# A helical minibinder on a peptidase M15A domain

The target is a protein containing a peptidase M15A C-terminal domain. The binding site is mostly loop, with exposed aromatic side chains, next to strands carrying both charged and hydrophobic residues.

Target sequence: MYDKRLRSYRPKWFKTWELVSKAAYQARGEKAMLGMDARLLITIDELRTLLSEIDLKKAALICNNWKAGGSRGYSGLRLASDKYFTPFSAHGRGQAVDLISNHYTAQELRDLIIKHKDRFPYLTRMEEGVSWLHLDVFNLPEDAPENAILLFTKSGETHYA

Starting binder, 63 residues: QKFMSPEEKEEYLRKPFERSLKIFEKNKERNKDDSDTSDEEDLERFLSPMRSAFGGYDFSKFL

Predicted starting complex, target first:
């Protein structure tokens, strides 16, 4: 089935400046969002919707908060001049975010996503063992199980959920 | 399929890592006023995308 949202998607729960670096927003304004992969945007919006269904008071997710004076500026789209940029990163391709919650740990969020995996058809990878929720839509190898999410750790271990 | 020994993989990955580390150090200086993160936090945030790009490979051993 063709998902028409893959041509263009406007996040319901996230503003442009929450998903791109300050440099990206200064360069392109609202058009910086066009550098974000629609599959990623759909994924993070669905997670935020799921959390609202569970408990609206605990549903907020933070990607960047630089525009509000916070210290998180590089958790979404990164340009080549941005602090943690690497040439190989899914963040540089608009395919990754690093999210935190004031109410859930990163591991609780990973577990919740896995429990509701059928709601996240485009999510392909999550990092384990870090204090933030890394999500991305980077391609899986051809031999990945159907509908699998690749979990990878700091030590290089991988498994599928 | 082509498989590298651990030694071949390390050699293959060292140059991409060194290039990325140079970029990180330049960008850290360029953006030093943006946060009060520790050197350890900055390093971890640099290492994470390197790991994700290379199937989870642990680059910390190159430091």
């Amino acid at each position: 089935m063709y998902d028409k949202r893959l041509r263009s998607y406007r996040p319901k729960w996230f503003k442009t400046w929450e998903l791109v670096s300050k440099a990206a927003y200064q360069a392109r304004g609202e058009k910086a969002m066009l550098g974000m992969d629609a599959r990623l945007l759909i994924t993070i919006d669905e997670l935020r919707t799921l959390l609202s269904e569970i408990d609206l008071k605990k549903a907020a997710l933070i990607c960047n908060n630089w525009k509000a004076g916070g210290s998180r500026g590089y958790s979404g789209l990164r340009l080549a001049s941005d602090k943690y940029f690497t040439p190989f990163s899914a963040h540089g391709r608009g395919q990754a975010v690093d999210l935190i919650s004031n109410h859930y740990t990163a591991q609780e969020l990973r577990d919740l996503i896995i429990k509701h995996k059928d709601r996240f058809p485009y999510l392909t990878r999550m990092e384990e063992g870090v204090s933030w929720l890394h999500l991305d839509v980077f391609n899986l190898p051809e031999d990945a199980p159907e509908n699998a999410i690749l979990l990878f750790t700091k030590s290089g271990e991988t498994h599928y959920a | 399929q082509k498989f590298m020994s651990p030694e071949e993989k390390e050699e293959y990955l060292r140059k991409p890592f060194e290039r990325s580390l140079k970029i990180f150090e330049k960008n850290k200086e360029r953006n030093k006023d943006d946060s009060d993160t520790s050197d350890e936090e900055d390093l971890e945030r640099f290492l994470s995308p390197m790991r994700s790009a290379f199937g989870g490979y642990d680059f910390s051993k190159f430091l």

The binder's two helices lie against the target's long loop, chiefly from Ala80 to Phe88. The second helix also reaches the target's Arg125, Glu127 and Trp132, and the binder's tail runs past the target's Gly156. All structures and binding effects here are computed, not measured, and may be mistaken. Each variant is built on the running best and compared with it.

## Around the target's Pro87 and Phe88

The first variant is Ala53Gly, at the end of the binder's second helix, where the alanine rests against the target's Phe88. Predicted binding is sharply reduced, and the variant cannot be placed reliably on the target. In this background the methyl group, or alanine's preference for a helix, may help hold the binder in position, but without a trustworthy complex that is only a guess.

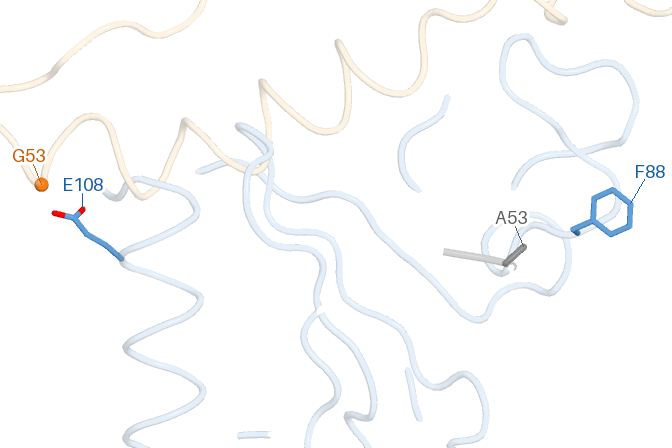
Ala53Gly, laid onto the earlier design's pose near the target's Phe88 and Glu108, with the old side chain gray, the new one orange and target residues blue. The close-ups each come from a single predicted structure, whose polar contacts are dashed; the text counts only contacts that most of the models share.

Ile23Ala changes a residue in the binder's first helix that sits against the target's Pro87. The predicted effect is negative, and again the binding mode is uncertain. A proline ring offers a nonpolar surface that isoleucine can cover, and alanine is probably too short to do so. The starting design remains the running best.

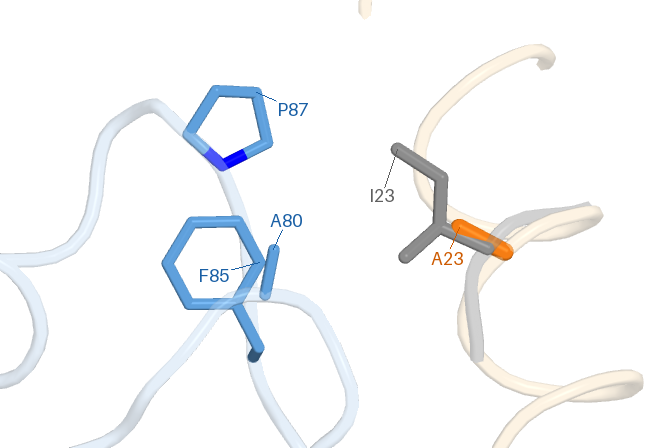
Ile23Ala, shown with the target's Ala80, Phe85 and Pro87.

## The second helix and the turn beyond it

Gly55Pro falls in the loop after the second helix, where the binder's glycine only grazes the target's Gly156 and Thr158. Predicted affinity is higher, and this variant becomes the running best. The proline lies against the target's Leu150 and Phe152, and the binder's Arg51 now meets Phe152 too, though the binder's Ser35 loses its hydrogen bond to the target's Lys83. The ring likely helps by covering a hydrophobic patch that glycine left open, and perhaps by stiffening the turn.

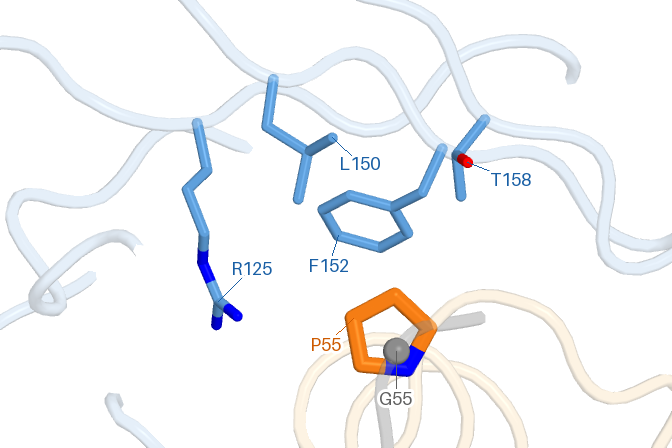
Gly55Pro, with the target's Arg125, Leu150, Phe152 and Thr158.

The next variant combines Arg19Leu and Pro49Ser. The binder's Arg19, in the first helix, makes only glancing contact with the target's Phe88, while Pro49, in the second, leans on the target's Thr86. Predicted binding is greatly improved, and both mutations are carried forward.

Leu19 stays at the margin, just brushing the target's Pro87. Ser49 keeps the contact with Thr86 and forms hydrogen bonds with it, with the target's Arg78 and with the backbone of the target's Tyr84. The binder's Ser35 also regains its bond to Lys83. A small hydroxyl suits this polar niche, and removing a proline may relax the helix. Serine is thus the more plausible contributor, but the two mutations arrive together and their shares cannot be separated.

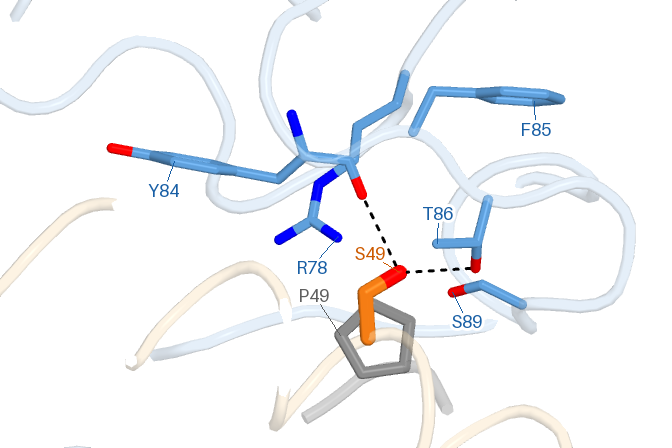
Pro49Ser, among the target's Arg78, Tyr84, Phe85, Thr86 and Ser89.

Arg45Gln alters a second-helix residue with mixed surroundings. The binder's arginine lies against the target's Tyr84 and Trp132, hydrogen-bonds to its Ser75 and forms a salt bridge with its Asp98, but is also close to its positive Arg72 and Arg78. Predicted binding is essentially unchanged. Glutamine keeps the aromatic contacts and gives up both attraction and repulsion, which may roughly cancel. Arg45 stays.

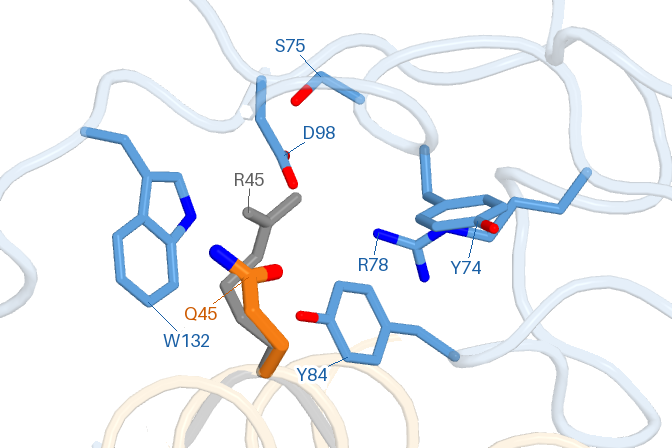
Arg45Gln, with the target's Tyr74, Ser75, Arg78, Tyr84, Asp98 and Trp132.

Ala53Gly now comes up again, in a binder carrying Leu19, Ser49 and Pro55. The alanine still rests against the target's Phe88. This time the mutation is predicted to boost binding, and it joins the running best. Glycine has only faint contact with the target's Phe88 and Ser89, so no new side-chain interaction explains the gain. With Ser49 and Pro55 holding on nearby, extra room or backbone freedom may let the end of the helix settle better. The contrast with the first variant shows how much a mutation can depend on its background.

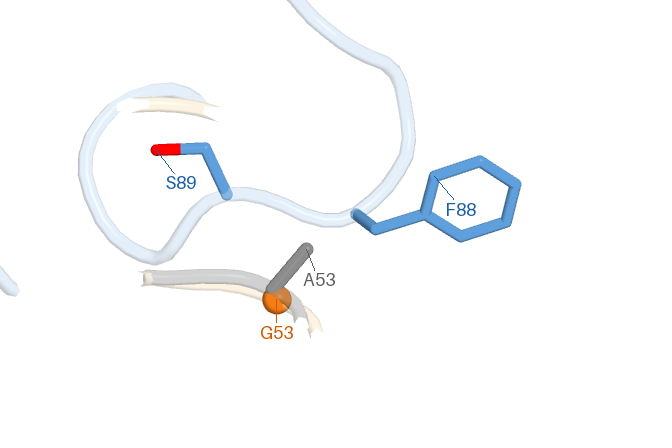
Ala53Gly, beside the target's Phe88 and Ser89.

## The tail and the contacts along the long loop

In the binder's tail, Asp58Asn replaces an aspartate that touches the target's Ser155. The predicted effect is neutral. Asparagine, nearly identical in shape, makes the same contact, which suggests that the charge matters little here. The aspartate is retained.

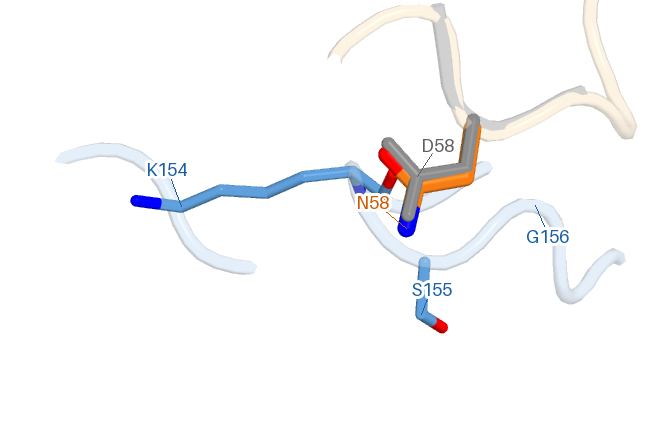
Asp58Asn, near the target's Lys154, Ser155 and Gly156.

Phe24Leu is in the binder's first helix, where the phenyl ring lies against the target's Lys83 and Tyr84. Predicted affinity is lower, so Phe24 is kept. Leucine hardly reaches either residue. Being hydrophobic is apparently not enough, and the position seems to need the length and broad face of the ring.

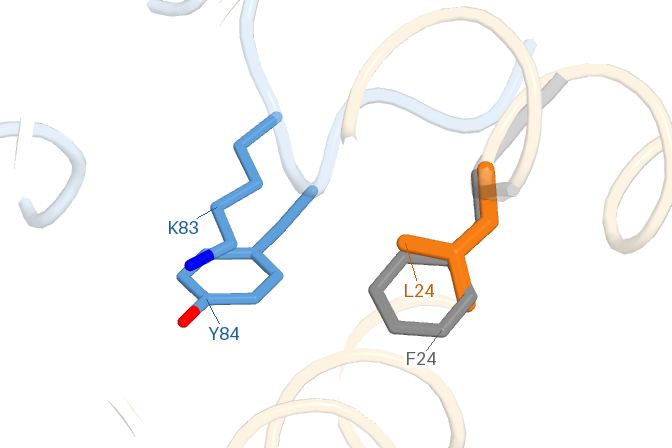
Phe24Leu, with the target's Lys83 and Tyr84.

Ser20Thr and Asp42Ala are made together. The binder's Ser20, in the first helix, touches the target's Thr86. Its Asp42, in the second, nestles against the target's Lys83 and Tyr84, with a salt bridge to the lysine and a hydrogen bond to the tyrosine. The pair is predicted to diminish binding severely and is not kept.

Thr20 still touches Thr86, whereas Ala42 loses both polar interactions and only skims Tyr84. The binder's Thr37 switches its hydrogen bond from Lys83 to Tyr84, and its Met50 loses contact with Thr86. Removing the carboxylate is the likelier cause, although neither mutation is tested alone.

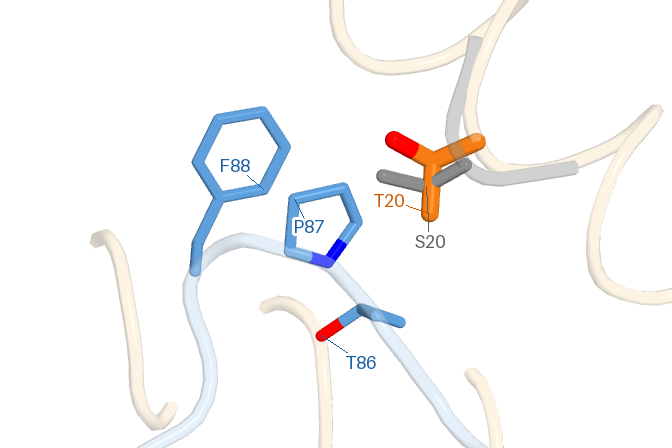
Ser20Thr, beside the target's Thr86, Pro87 and Phe88.

Back in the tail, Tyr57Met replaces a binder residue that is only loosely in contact with the target's Lys154 and Gly156. Predicted binding stays about level. Methionine is just as peripheral, so probably neither side chain adds much to the interface, and the tyrosine remains.

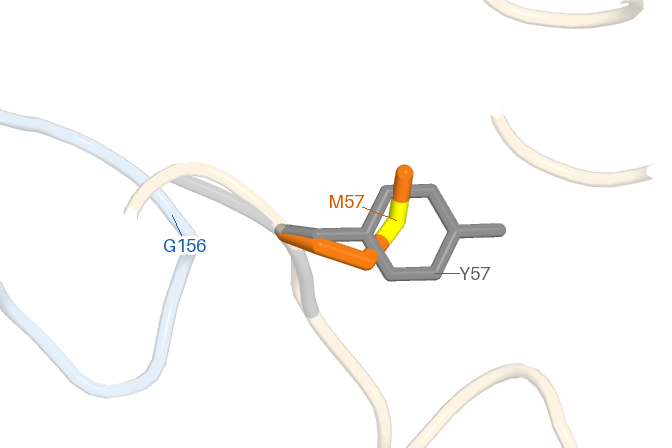
Tyr57Met, near the target's Gly156.

Lys28Leu, in the binder's first helix, changes a lysine that lies alongside the target's Lys83. There is little change in predicted affinity. Leucine preserves the contact, presumably standing in for the lysine's hydrocarbon stem, while the binder's Asp42 fits less snugly against Lys83. The running best keeps Lys28.

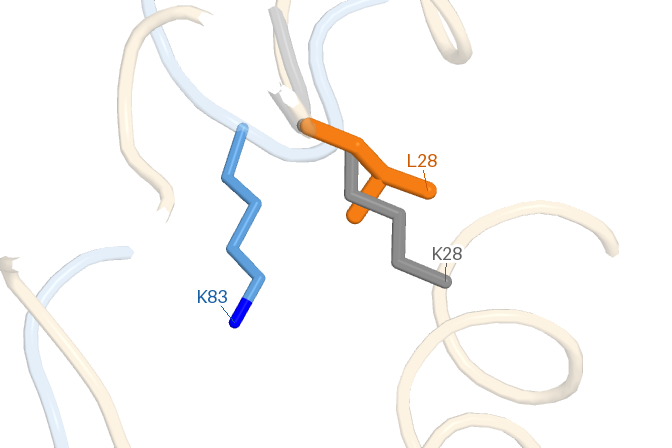
Lys28Leu, against the target's Lys83.

## The second helix and the loop leading into it

Ser49Glu and Ser52Leu change neighbouring turns of the binder's second helix. In the running best, Ser49 hydrogen-bonds to the target's Thr86 and Tyr84 backbone. Ser52 hydrogen-bonds to the target's Ser89, Arg125 and Ala90 backbone, and its own backbone also bonds to Arg125. The predicted effect is strongly negative, and both serines stay.

Glu49 finds a salt bridge with the target's Arg78 and a hydrogen bond to Ser89, but comes close to the target's negative Asp98. Leu52 contacts the target's Ser89, His134 and Phe152, keeping only the backbone hydrogen bond. Farther off, the binder's Asp42 and Met50 lose close contacts with the long loop. The larger side chains probably disturb how the helix sits, though this variant cannot say which does more harm.

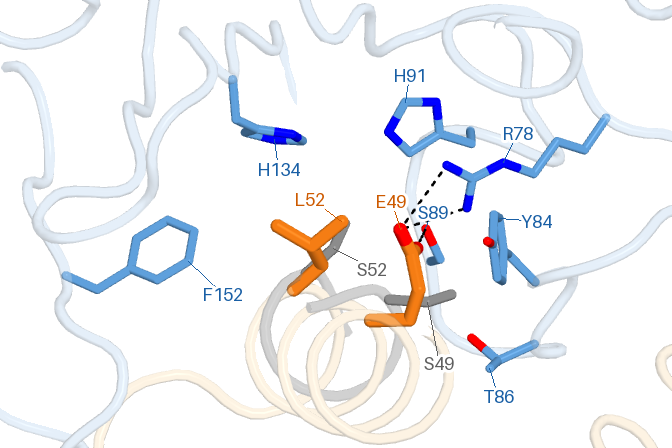
Ser49Glu and Ser52Leu, with the target's Arg78, Tyr84, Thr86, Ser89, His91, His134 and Phe152.

Thr37Ala lies in the loop between the binder's helices, where the threonine hydrogen-bonds to the target's Lys83. Predicted binding is much the same. Alanine loses the bond and has only slight contact with Lys83 and Tyr84. Since the binder's Ser35 and Asp42 also engage that lysine, the threonine's bond may be redundant. The mutation is not adopted.

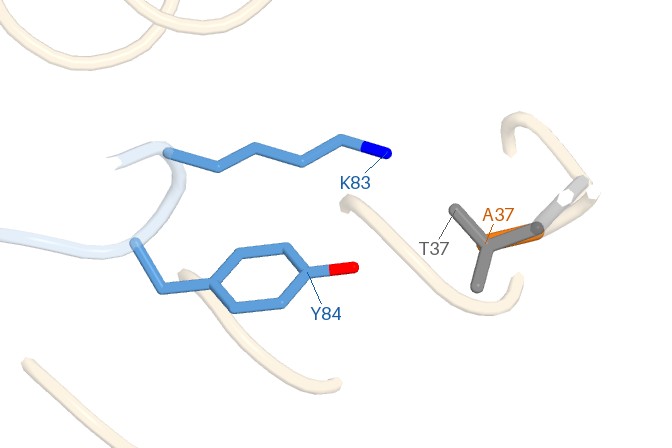
Thr37Ala, near the target's Lys83 and Tyr84.

Ser49Leu changes on its own the binder serine that bonds to the target's Thr86 and Tyr84 backbone. Predicted affinity is far lower, leaving the running best as it is. Leucine touches both residues but cannot replace the hydrogen bonds. The binder's Asp42 also loses its hydrogen bond to Tyr84 and its close fit against Lys83 and Tyr84, and scattered new contacts elsewhere do not compensate. Together with the proline and glutamate variants, this points to a need for a small polar side chain at position 49.

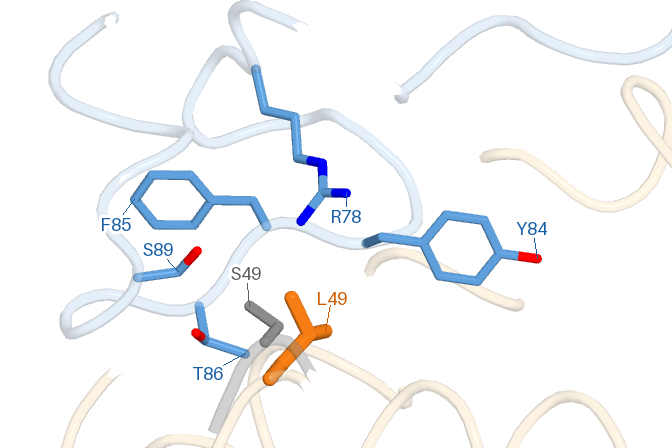
Ser49Leu, among the target's Arg78, Tyr84, Phe85, Thr86 and Ser89.

Ser52Arg replaces the binder serine that bonds to the target's Ser89, Ala90 and Arg125. Predicted binding is heavily reduced, and the serine is retained. The arginine looks well connected, with salt bridges to the target's Asp98 and Glu127, hydrogen bonds to its His91 and His134, and contact with its Phe152. However, it gives up the hydroxyl's bonds and approaches the target's positive Arg78, while the binder's Glu44 loses contact with the target's Trp132. As with leucine here, bulk may spoil a close fit, and burying a charge may cost more than the new pairings return.

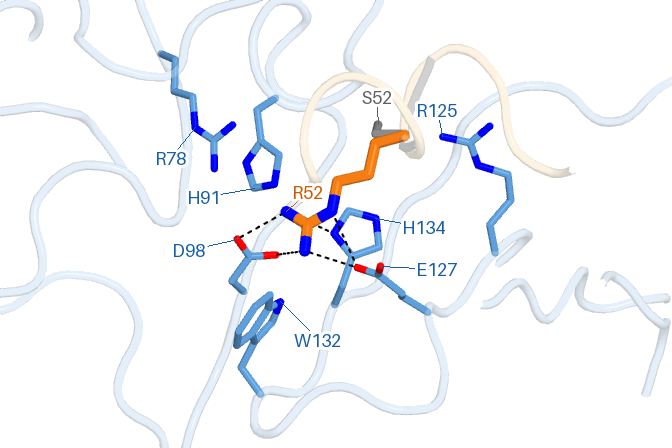
Ser52Arg, with the target's Arg78, His91, Asp98, Arg125, Glu127, Trp132 and His134.

Gly53Met puts a long side chain where the binder's glycine makes only light contact with the target's Phe88 and Ser89. It is predicted to diminish binding. Methionine reaches the target's Pro87 and Phe88, but the binder's Pro16 loses contact with Phe88 and its Ser52 no longer fits closely against Ser89. The added bulk seems to displace useful neighbours, consistent with glycine outperforming alanine in this later background.

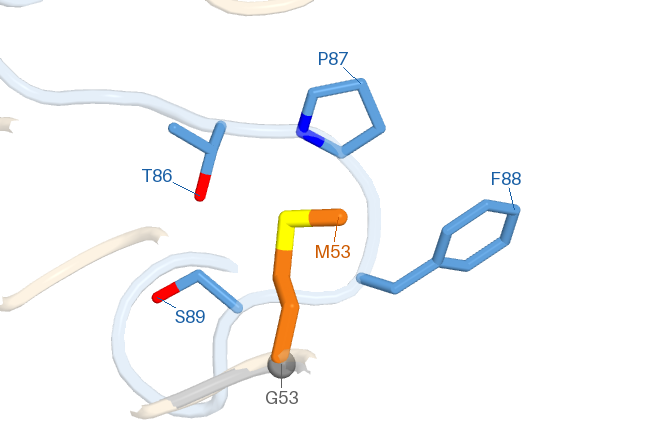
Gly53Met, beside the target's Thr86, Pro87, Phe88 and Ser89.

## What this target wants from a binder

The best design overall carries Arg19Leu, Pro49Ser, Ala53Gly and Gly55Pro. Its predicted binding is far better than that of the starting design, and its interface is modelled with confidence.

Final sequence: QKFMSPEEKEEYLRKPFELSLKIFEKNKERNKDDSDTSDEEDLERFLSSMRSGFPGYDFSKFL

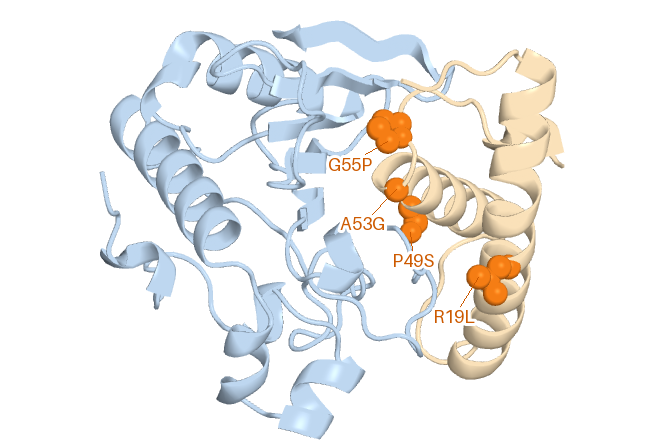
The final complex, with the target pale blue, the binder pale orange and the side chains that differ from the start as orange spheres.

The predictions favor a binder that covers the target's exposed nonpolar surfaces: a substantial hydrophobic residue at binder position 23 for Pro87, an aromatic ring at 24 for Lys83 and Tyr84, and proline at 55 for Leu150 and Phe152. Aspartate at 42, pairing with the target's Lys83 and Tyr84, also looks worth keeping, though its replacement is tested only alongside another mutation. Binder positions 28, 37, 45, 57 and 58 tolerate the substitutions tried, and the contribution of Leu19 is unresolved.

Where the second helix meets the target's loop, the predictions favor small residues. Serines at binder positions 49 and 52 supply hydrogen bonds to the target's Tyr84, Thr86, Ser89, Ala90 and Arg125, and glycine is preferred at 53, but only in the background containing Leu19, Ser49 and Pro55. The main thing to avoid is bulk at 49, 52 and 53, whether hydrophobic or charged, even when it appears to offer new contacts.